Editing a nanobody against an archaeal TusA family sulfurtransferase

The target is a sulfurtransferase TusA family protein from Archaea.

Target sequence: MSEVEIPKVGRITVDTVVDCSGMVCPRPQLEVKKAAIHLKPGEVAEVILTNPASVETVPKILQKTGCTLLGYIKEQGTFKLYFRKESITIR

Starting nanobody, numbered sequentially rather than by an antibody scheme: QVQLQESGGGLVQAGGSLRLSCTTSGFTLSDYTLSWFRQAPGEEREFVGAINWGNGNTYYADSVKGRFTISRDNAKNTFYLQMNSLKTEDTAVYYCAAAQFTYYHARYYKYWGQGTQVTVSS

Predicted complex (target, then binder):
């Protein structure tokens, strides 16, 4: 497991990394959806993106898969989004 | 048909170095993360490190950061675990595994090698 400090959110433990570096739409959306389906409730994924358009679209996919966006970090052309799989099954 | 095979295990003195190899076949590696896990007797498989083949990014457990390095050879469909400054607690069976993402939990990996024993003596 890996731990990350997110501003205004605090320290979290990451269970999975979805590395979408270098990917363009729609590939990051598909990868995030696949990962979110496999996560167990309470688990956290780190999504790595280098395409700014994906930063807008990926959170929308997260809502459809029962996940909560915890926060993000921007580091020199790289965006790291953190989401948690919730226990609620999508109806 | 996909396969993973580890090699390079053995007996080494504490403080020493060893390099493990994992050769793969039947994978489109750019779609995969290749990972090393280890298992000591009576313990669960523990994440050691991984490489995302598509972009070359590497990930390490805190217990091995600075001592272990993962690298790859695209031409040979092989990735490596270079283990330096070995300690007796590094003694374990080391496994390579493949999954679509970098999972820190062994349960998410479908494809595994047979394992290679690493024994670190004092």
């Amino acid at each position: 497991m890996s731990e990350v400090e997110i501003p205004k959110v605090g320290r979290i433990t990451v269970d999975t990394v979805v590395d979408c570096s270098g990917m363009v739409c729609p590939r990051p959306q598909l990868e995030v959806k696949k990962a979110a389906i496999h996560l167990k409730p309470g688990e956290v994924a780190e999504v790595i993106l280098t395409n700014p358009a994906s930063v807008e679209t990926v959170p929308k996919i997260l809502q459809k898969t029962g996940c909560t966006l915890l926060g993000y970090i921007k580091e020199q052309g790289t965006f790291k989004l953190y989401f948690r799989k919730e226990s609620i099954t999508i109806r | 048909q996909v396969q993973l095979q580890e090699s390079g295990g053995g007996l080494v003195q504490a403080g020493g170095s060893l390099r493990l190899s994992c050769t793969t076949s039947g994978f489109t590696l750019s779609d995969y993360t290749l990972s090393w896990f280890r298992q000591a007797p009576g313990e669960e498989r523990e994440f050691v490190g991984a490489i995302n083949w598509g972009n070359g990014n590497t990930y390490y457990a805190d217990s091995v950061k600075g001592r272990f390095t993962i690298s790859r050879d695209n031409a040979k469909n092989t990735f490596y675990l270079q283990m330096n400054s070995l300690k007796t607690e590094d003694t374990a069976v080391y496994y390579c595994a493949a999954a679509q993402f970098t999972y820190y939990h062994a349960r998410y990996y479908k494809y595994w090698g047979q394992g290679t024993q690493v024994t670190v003596s004092s």

All structures and binding effects here are computed predictions; none is measured.

The first design makes the edit Y103K in CDR3, where the binder's Tyr103 rests against target Thr16 and hydrogen-bonds to target His38. Predicted affinity is lower. The lysine version yields no reliable pose, so its contacts cannot explain the drop. The starting nanobody remains the incumbent, the best design so far.

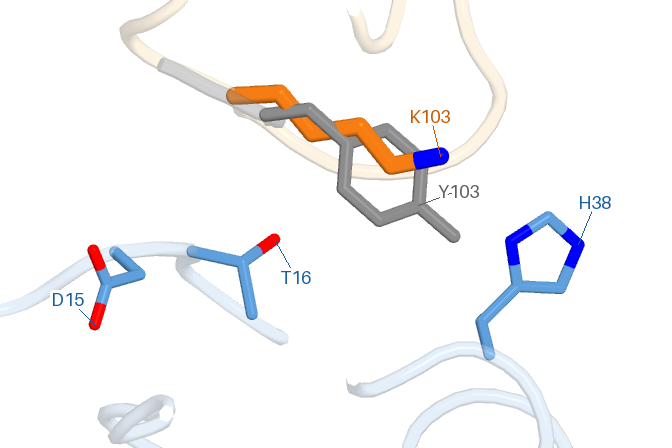
Y103K near target Asp15, Thr16 and His38, with the old side chain in gray, the new one in orange and target residues in blue. Only one of the repeated predictions is pictured each time, with dashes for its possible hydrogen bonds; the text goes by what most predictions agree on, which may be fewer bonds.

Y103F keeps the ring that lies on target Thr16 and removes only the hydroxyl, the group able to bond with target His38. This design is inferior by the score and is dropped. Its placement on the target is also uncertain. One possibility is that a bulky side chain is awkward here unless it makes tyrosine's particular contacts.

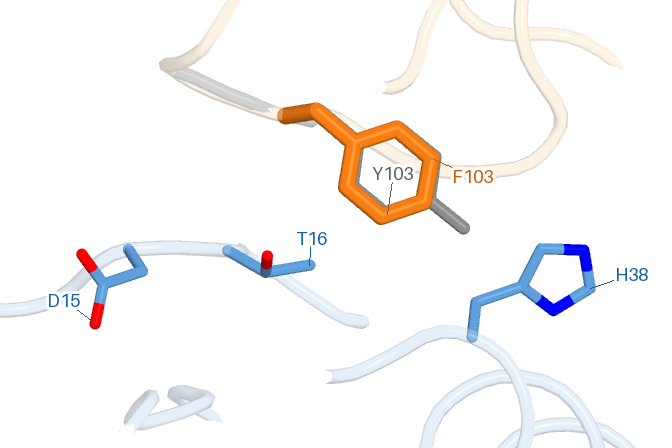
Y103F beside target Asp15, Thr16 and His38.

Y59N/T102L edits two loops. In CDR2, Tyr59 leans on target Val17 and hydrogen-bonds to target Asp19, while in CDR3, Thr102 pairs its backbone with that of the same valine. Predicted affinity is about unchanged, and the incumbent stays. Leu102 keeps the backbone bond and adds packing on the valine, but Asn59 has no lasting contact. A gain may be offsetting a loss, though the pair cannot establish that.

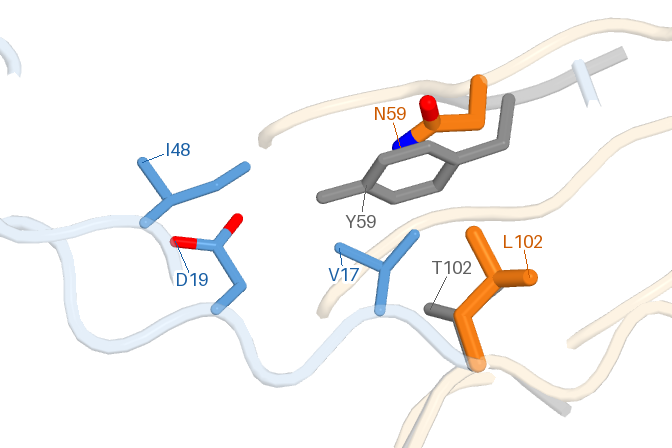
Y59N/T102L with target Val17, Asp19 and Ile48.

G54F puts an aromatic ring on a CDR2 glycine that has no consistent contact with the target. The design is predicted to bind better and becomes the incumbent. Phe54 lies across target Gly22, Met23 and Arg27. Its neighbours engage too: the backbone of binder Ser30 bonds to target Arg27, binder Asn55 bonds to the backbone of target Ser21, and binder Tyr59 settles against target Asp19. Methionine and arginine both offer good surfaces for a ring, and covering them probably steadies the nearby loops.

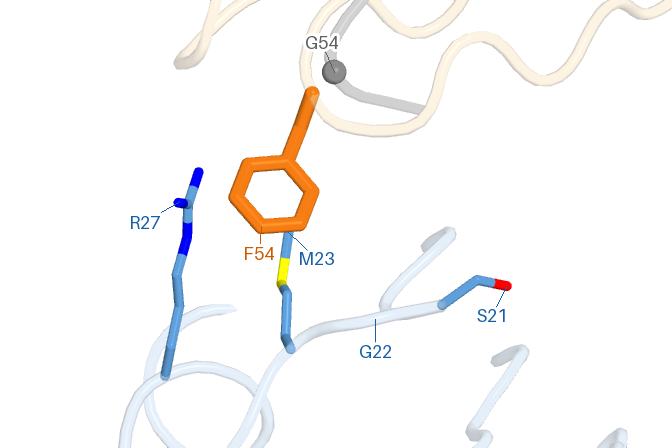
G54F with target Ser21, Gly22, Met23 and Arg27.

Y103G/Y108F changes two CDR3 tyrosines. Tyr103 touches target Thr16 and His38, and Tyr108 both contacts and hydrogen-bonds to target Glu43. Predicted affinity increases, and both edits are carried forward. Gly103 only grazes target Asp15 and Thr16, while Phe108 sits against target His38 and Leu39. Binder Phe101 shifts from target Val18 and Glu31 toward Thr16 and His38, and binder Asn52 gains a bond to the backbone of target Asp19. Glycine may free room for neighbouring rings in a way that lysine and phenylalanine cannot, but this design alone cannot credit either edit.

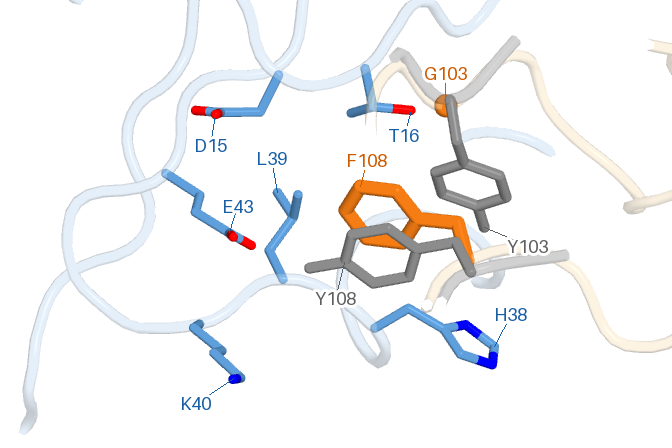
Y103G/Y108F with target Asp15, Thr16, His38, Leu39, Lys40 and Glu43.

F54L/F101L swaps two binder rings for leucines. Phe54 covers target Gly22, Met23 and Arg27, and Phe101 in CDR3 meets target Thr16, Ala35 and His38. The predicted effect is negative, so both rings stay. Leu54 only brushes target Arg27, and Leu101 no longer reaches target His38. The bonds from binder Ser30 and Asp31 to that arginine disappear, as does the one from binder Asn52 to target Asp19. Leucine is hydrophobic but seems to lack the breadth needed at one or both sites.

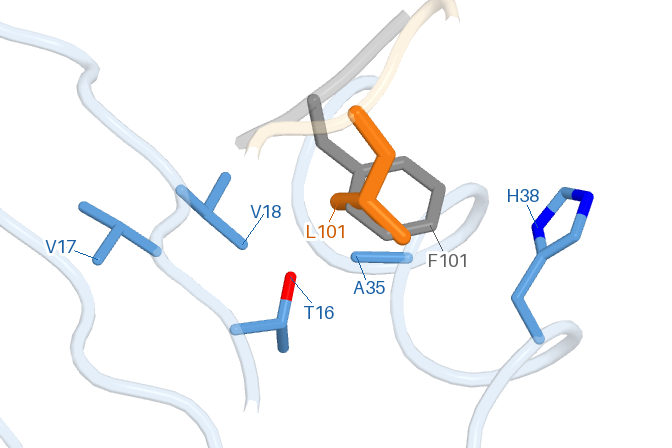
F101L with target Thr16, Val17, Val18, Ala35 and His38.

Q100D/T102V alters CDR3 on either side of Phe101. Gln100 has only glancing contact with target Glu31 and Lys34. Thr102 rests on target Val17 and bonds through its backbone to both that residue and target Thr16. The design is superior by the score and takes over as incumbent. Asp100 lies against target Lys34, and Val102 keeps the packing and backbone pairing with target Val17, though not the bond to Thr16. Binder Phe101 regains target Val18, and binder Phe108 adds target Thr16. An acid plausibly suits the nearby lysine, and valine favors the extended shape needed beside a strand, so either edit could be responsible.

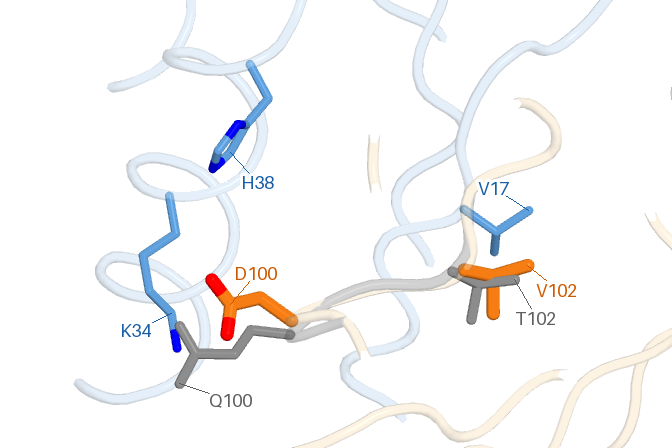
Q100D/T102V with target Val17, Lys34 and His38.

F101Q/F108R makes two CDR3 positions polar. Phe101 now touches target Thr16, Val18, Ala35 and His38, and Phe108 touches target Thr16, His38 and Leu39. Predicted affinity decreases, and the pair is set aside. Gln101 keeps target Val18 and Ala35 and hydrogen-bonds to target Glu31, while Arg108 retains only target His38. Binder Asp100 leaves target Lys34, and binder Arg107 loses its bond to the backbone of target His38. The new hydrogen bonds apparently do not repay the lost packing between the target's strand and helix.

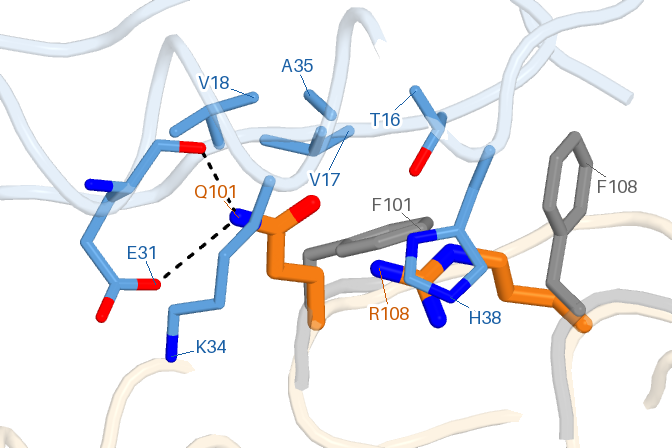
F101Q/F108R with target Thr16, Val18, Glu31, Lys34, Ala35 and His38.

Y104F removes the hydroxyl from a CDR3 tyrosine that contacts target Met1, Ser2, Val14, Asp15 and Val17 and pairs backbones with Asp15. Predicted affinity is far lower, and the tyrosine is kept. Phe104 preserves all those contacts and even adds target Thr16. Elsewhere, binder Phe101 loses its packing on target Val18, and binder His105 on target Asp15, but these modest changes do not explain so large a drop.

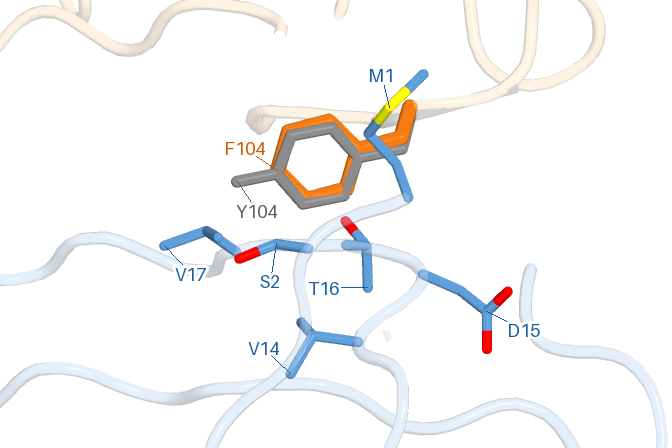
Y104F among target Met1, Ser2, Val14, Asp15, Thr16 and Val17.

D31W/N55Y puts aromatics at two polar positions. Asp31 in CDR1 forms a salt bridge with target Arg27, and Asn55 in CDR2 hydrogen-bonds to target Asp19 and the backbone of target Ser21. The design is predicted to bind far worse and is discarded. No dependable pose emerges. The large rings may disrupt those short polar links or crowd the site, and their effects cannot be separated.

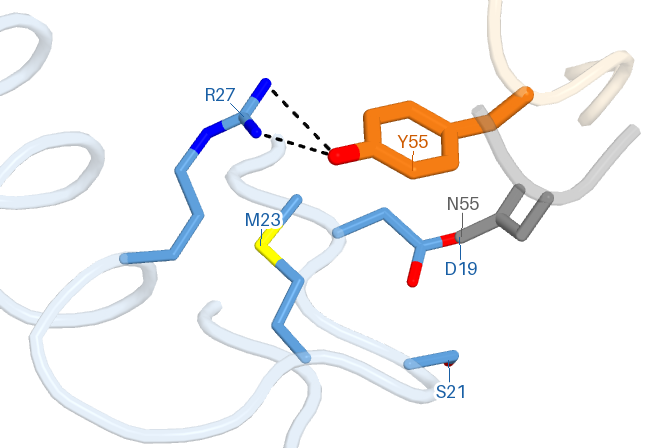
N55Y with target Asp19, Ser21, Met23 and Arg27.

H105K replaces a CDR3 histidine that touches and hydrogen-bonds to target Asp15. The predicted effect is about neutral, leaving the incumbent in place. Lys105 forms salt bridges with target Asp15 and Glu43. Surface charges are already well solvated by water, which may be why pairing them brings no clear advantage.

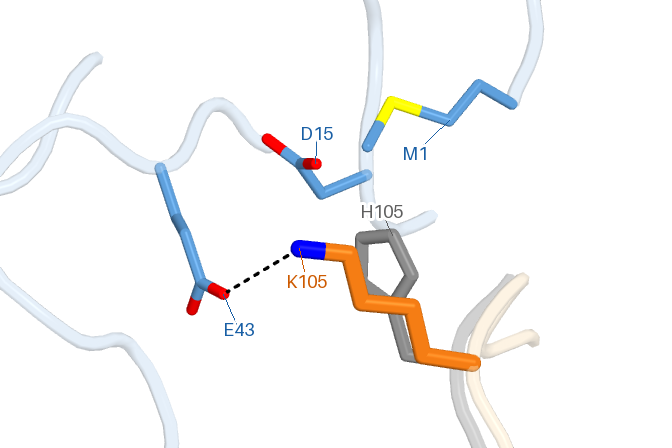
H105K with target Met1, Asp15 and Glu43.

A99G trims a methyl group from a CDR3 residue with no persistent target contact. The design is roughly level by the score and is not adopted. Gly99 also stays clear of the target, but nearby contacts rearrange. Binder Phe101, for example, trades target Thr16 for Glu31 and Lys34, while binder Asp100 lets go of that lysine. The shifts appear to cancel.

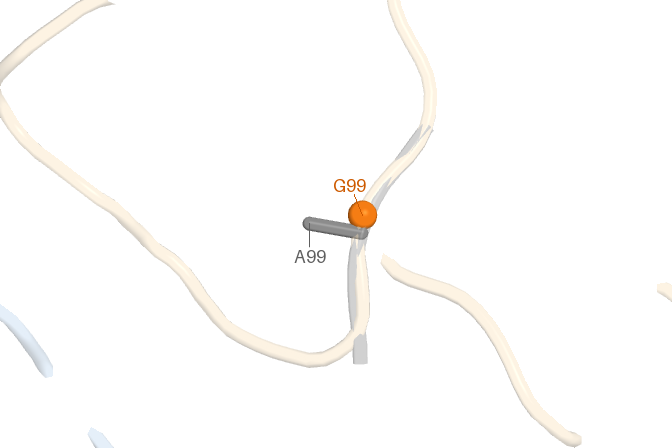
A99G, with no target residue close enough to be drawn.

S30F changes a CDR1 serine whose backbone hydrogen-bonds to target Arg27. Predicted affinity is lower, so serine stays. Phe30 makes the same backbone bond, and its ring finds nothing on the target to cover. Contacts elsewhere are only gained, so they do not account for the result; an exposed hydrophobic ring is one possible cost.

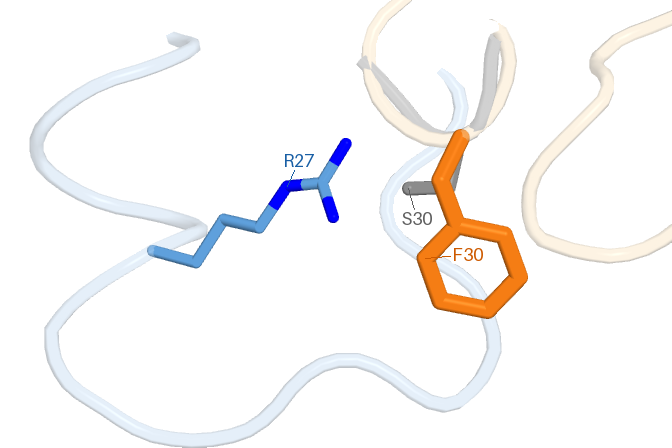
S30F beside target Arg27.

Y59S shortens the CDR2 tyrosine that lies over target Val17 and Asp19 and hydrogen-bonds to the latter. The predicted effect is strongly negative, and the incumbent stands. The complex cannot be modelled with confidence, but serine is probably too short to replace either the ring's packing or its bond. Asparagine was tolerated here earlier, perhaps because T102L compensated or because the surrounding design differed.

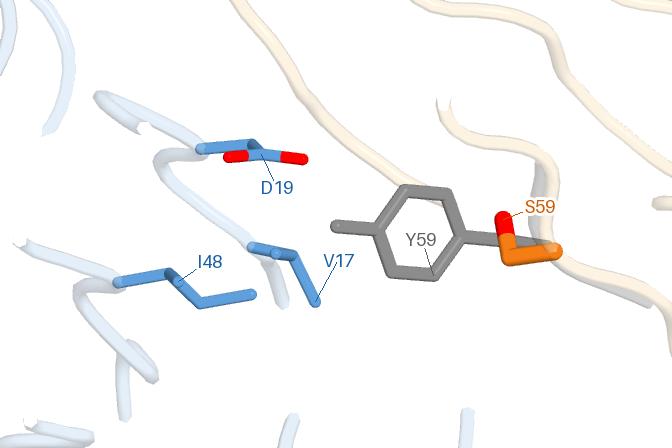
Y59S with target Val17, Asp19 and Ile48.

D31E/Y104F lengthens the CDR1 acid that pairs with target Arg27 and removes the hydroxyl from binder Tyr104, which lies against the target's N-terminus and the stretch around its Asp15. The design is predicted to bind worse, and neither edit is kept. The binder's Glu31 only skims the arginine, without a salt bridge, while Phe104 makes the same contacts as in the single edit. Y104F alone is enough to lower predicted affinity, so the contribution of D31E is unclear.

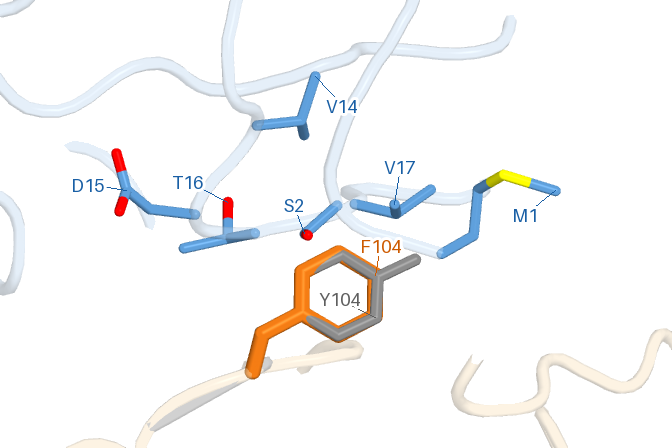
Y104F with target Met1, Ser2, Val14, Asp15, Thr16 and Val17.

F108Y restores the original CDR3 tyrosine where Phe108 touches target Thr16, His38 and Leu39. Predicted affinity is essentially the same, and phenylalanine remains. Tyr108 keeps target Thr16 and His38 and exchanges target Leu39 for a hydrogen bond to target Glu43. Either ring seems to serve, which suggests that Y103G drove the earlier joint gain, although the incumbent has changed since then.

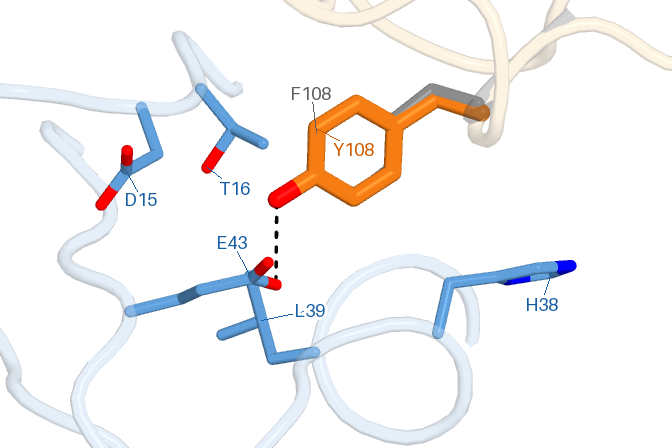
F108Y with target Asp15, Thr16, His38, Leu39 and Glu43.

F54Q places a flexible polar side chain where the CDR2 ring covers target Gly22, Met23 and Arg27. The design is inferior by the score and is not retained. Gln54 makes only faint contact with target Met23 and Arg27. Binder Ser30, Asn52 and Asn55 lose their hydrogen bonds to target Arg27, Asp19 and Ser21, respectively. Together with the glycine and leucine versions, this suggests that the ring both packs well and holds its neighbours in position.

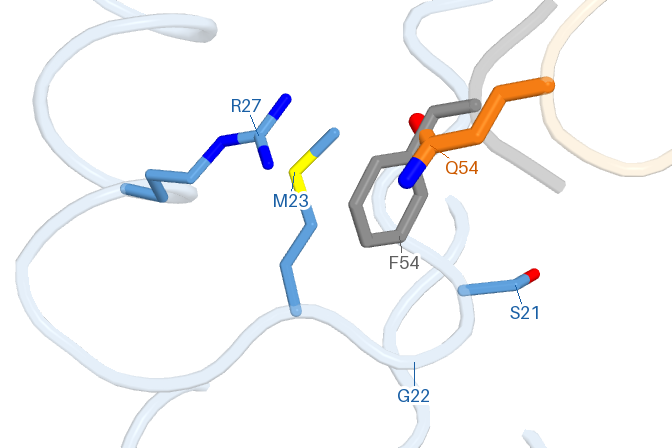
F54Q with target Ser21, Gly22, Met23 and Arg27.

The best design overall carries G54F/Q100D/T102V/Y103G/Y108F. It is predicted to bind far better than the starting nanobody, and its interface is modelled with confidence.

Final sequence: QVQLQESGGGLVQAGGSLRLSCTTSGFTLSDYTLSWFRQAPGEEREFVGAINWFNGNTYYADSVKGRFTISRDNAKNTFYLQMNSLKTEDTAVYYCAAADFVGYHARFYKYWGQGTQVTVSS

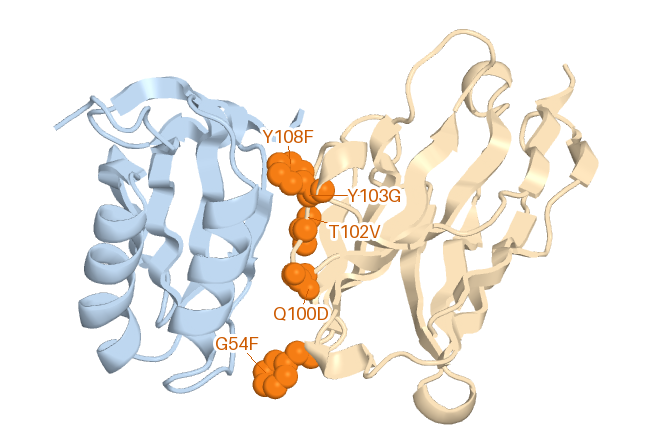
The whole final complex, with the target in pale blue, the binder in pale orange and side chains that differ from the start as orange spheres.

Against this target, the predictions favor a CDR3 that pairs its backbone with target Val17 and Asp15, through valine at binder position 102 and tyrosine at 104. Around target Thr16 and His38, they favor phenylalanine at binder position 101, phenylalanine or tyrosine at 108, and glycine at 103. Binder Asp100 sits by target Lys34, although its benefit is seen only together with Val102. Histidine and lysine serve about equally at binder position 105, and binder Arg107 forms a salt bridge with target Glu43.

In the other loops, the predictions favor an aromatic ring at binder position 54 over target Gly22, Met23 and Arg27, with binder Asp31 pairing with that arginine. Target Asp19 is surrounded by hydrogen bonds from binder Asn52, Asn55, Asn57 and Tyr59. The predictions disfavor removing the hydroxyl of binder Tyr104, shrinking Tyr59 to serine, and placing lysine or phenylalanine at 103 or phenylalanine at 30. On evidence mostly from paired edits, they also disfavor bulky rings at 31 and 55 and non-aromatic replacements for the rings at 54, 101 and 108.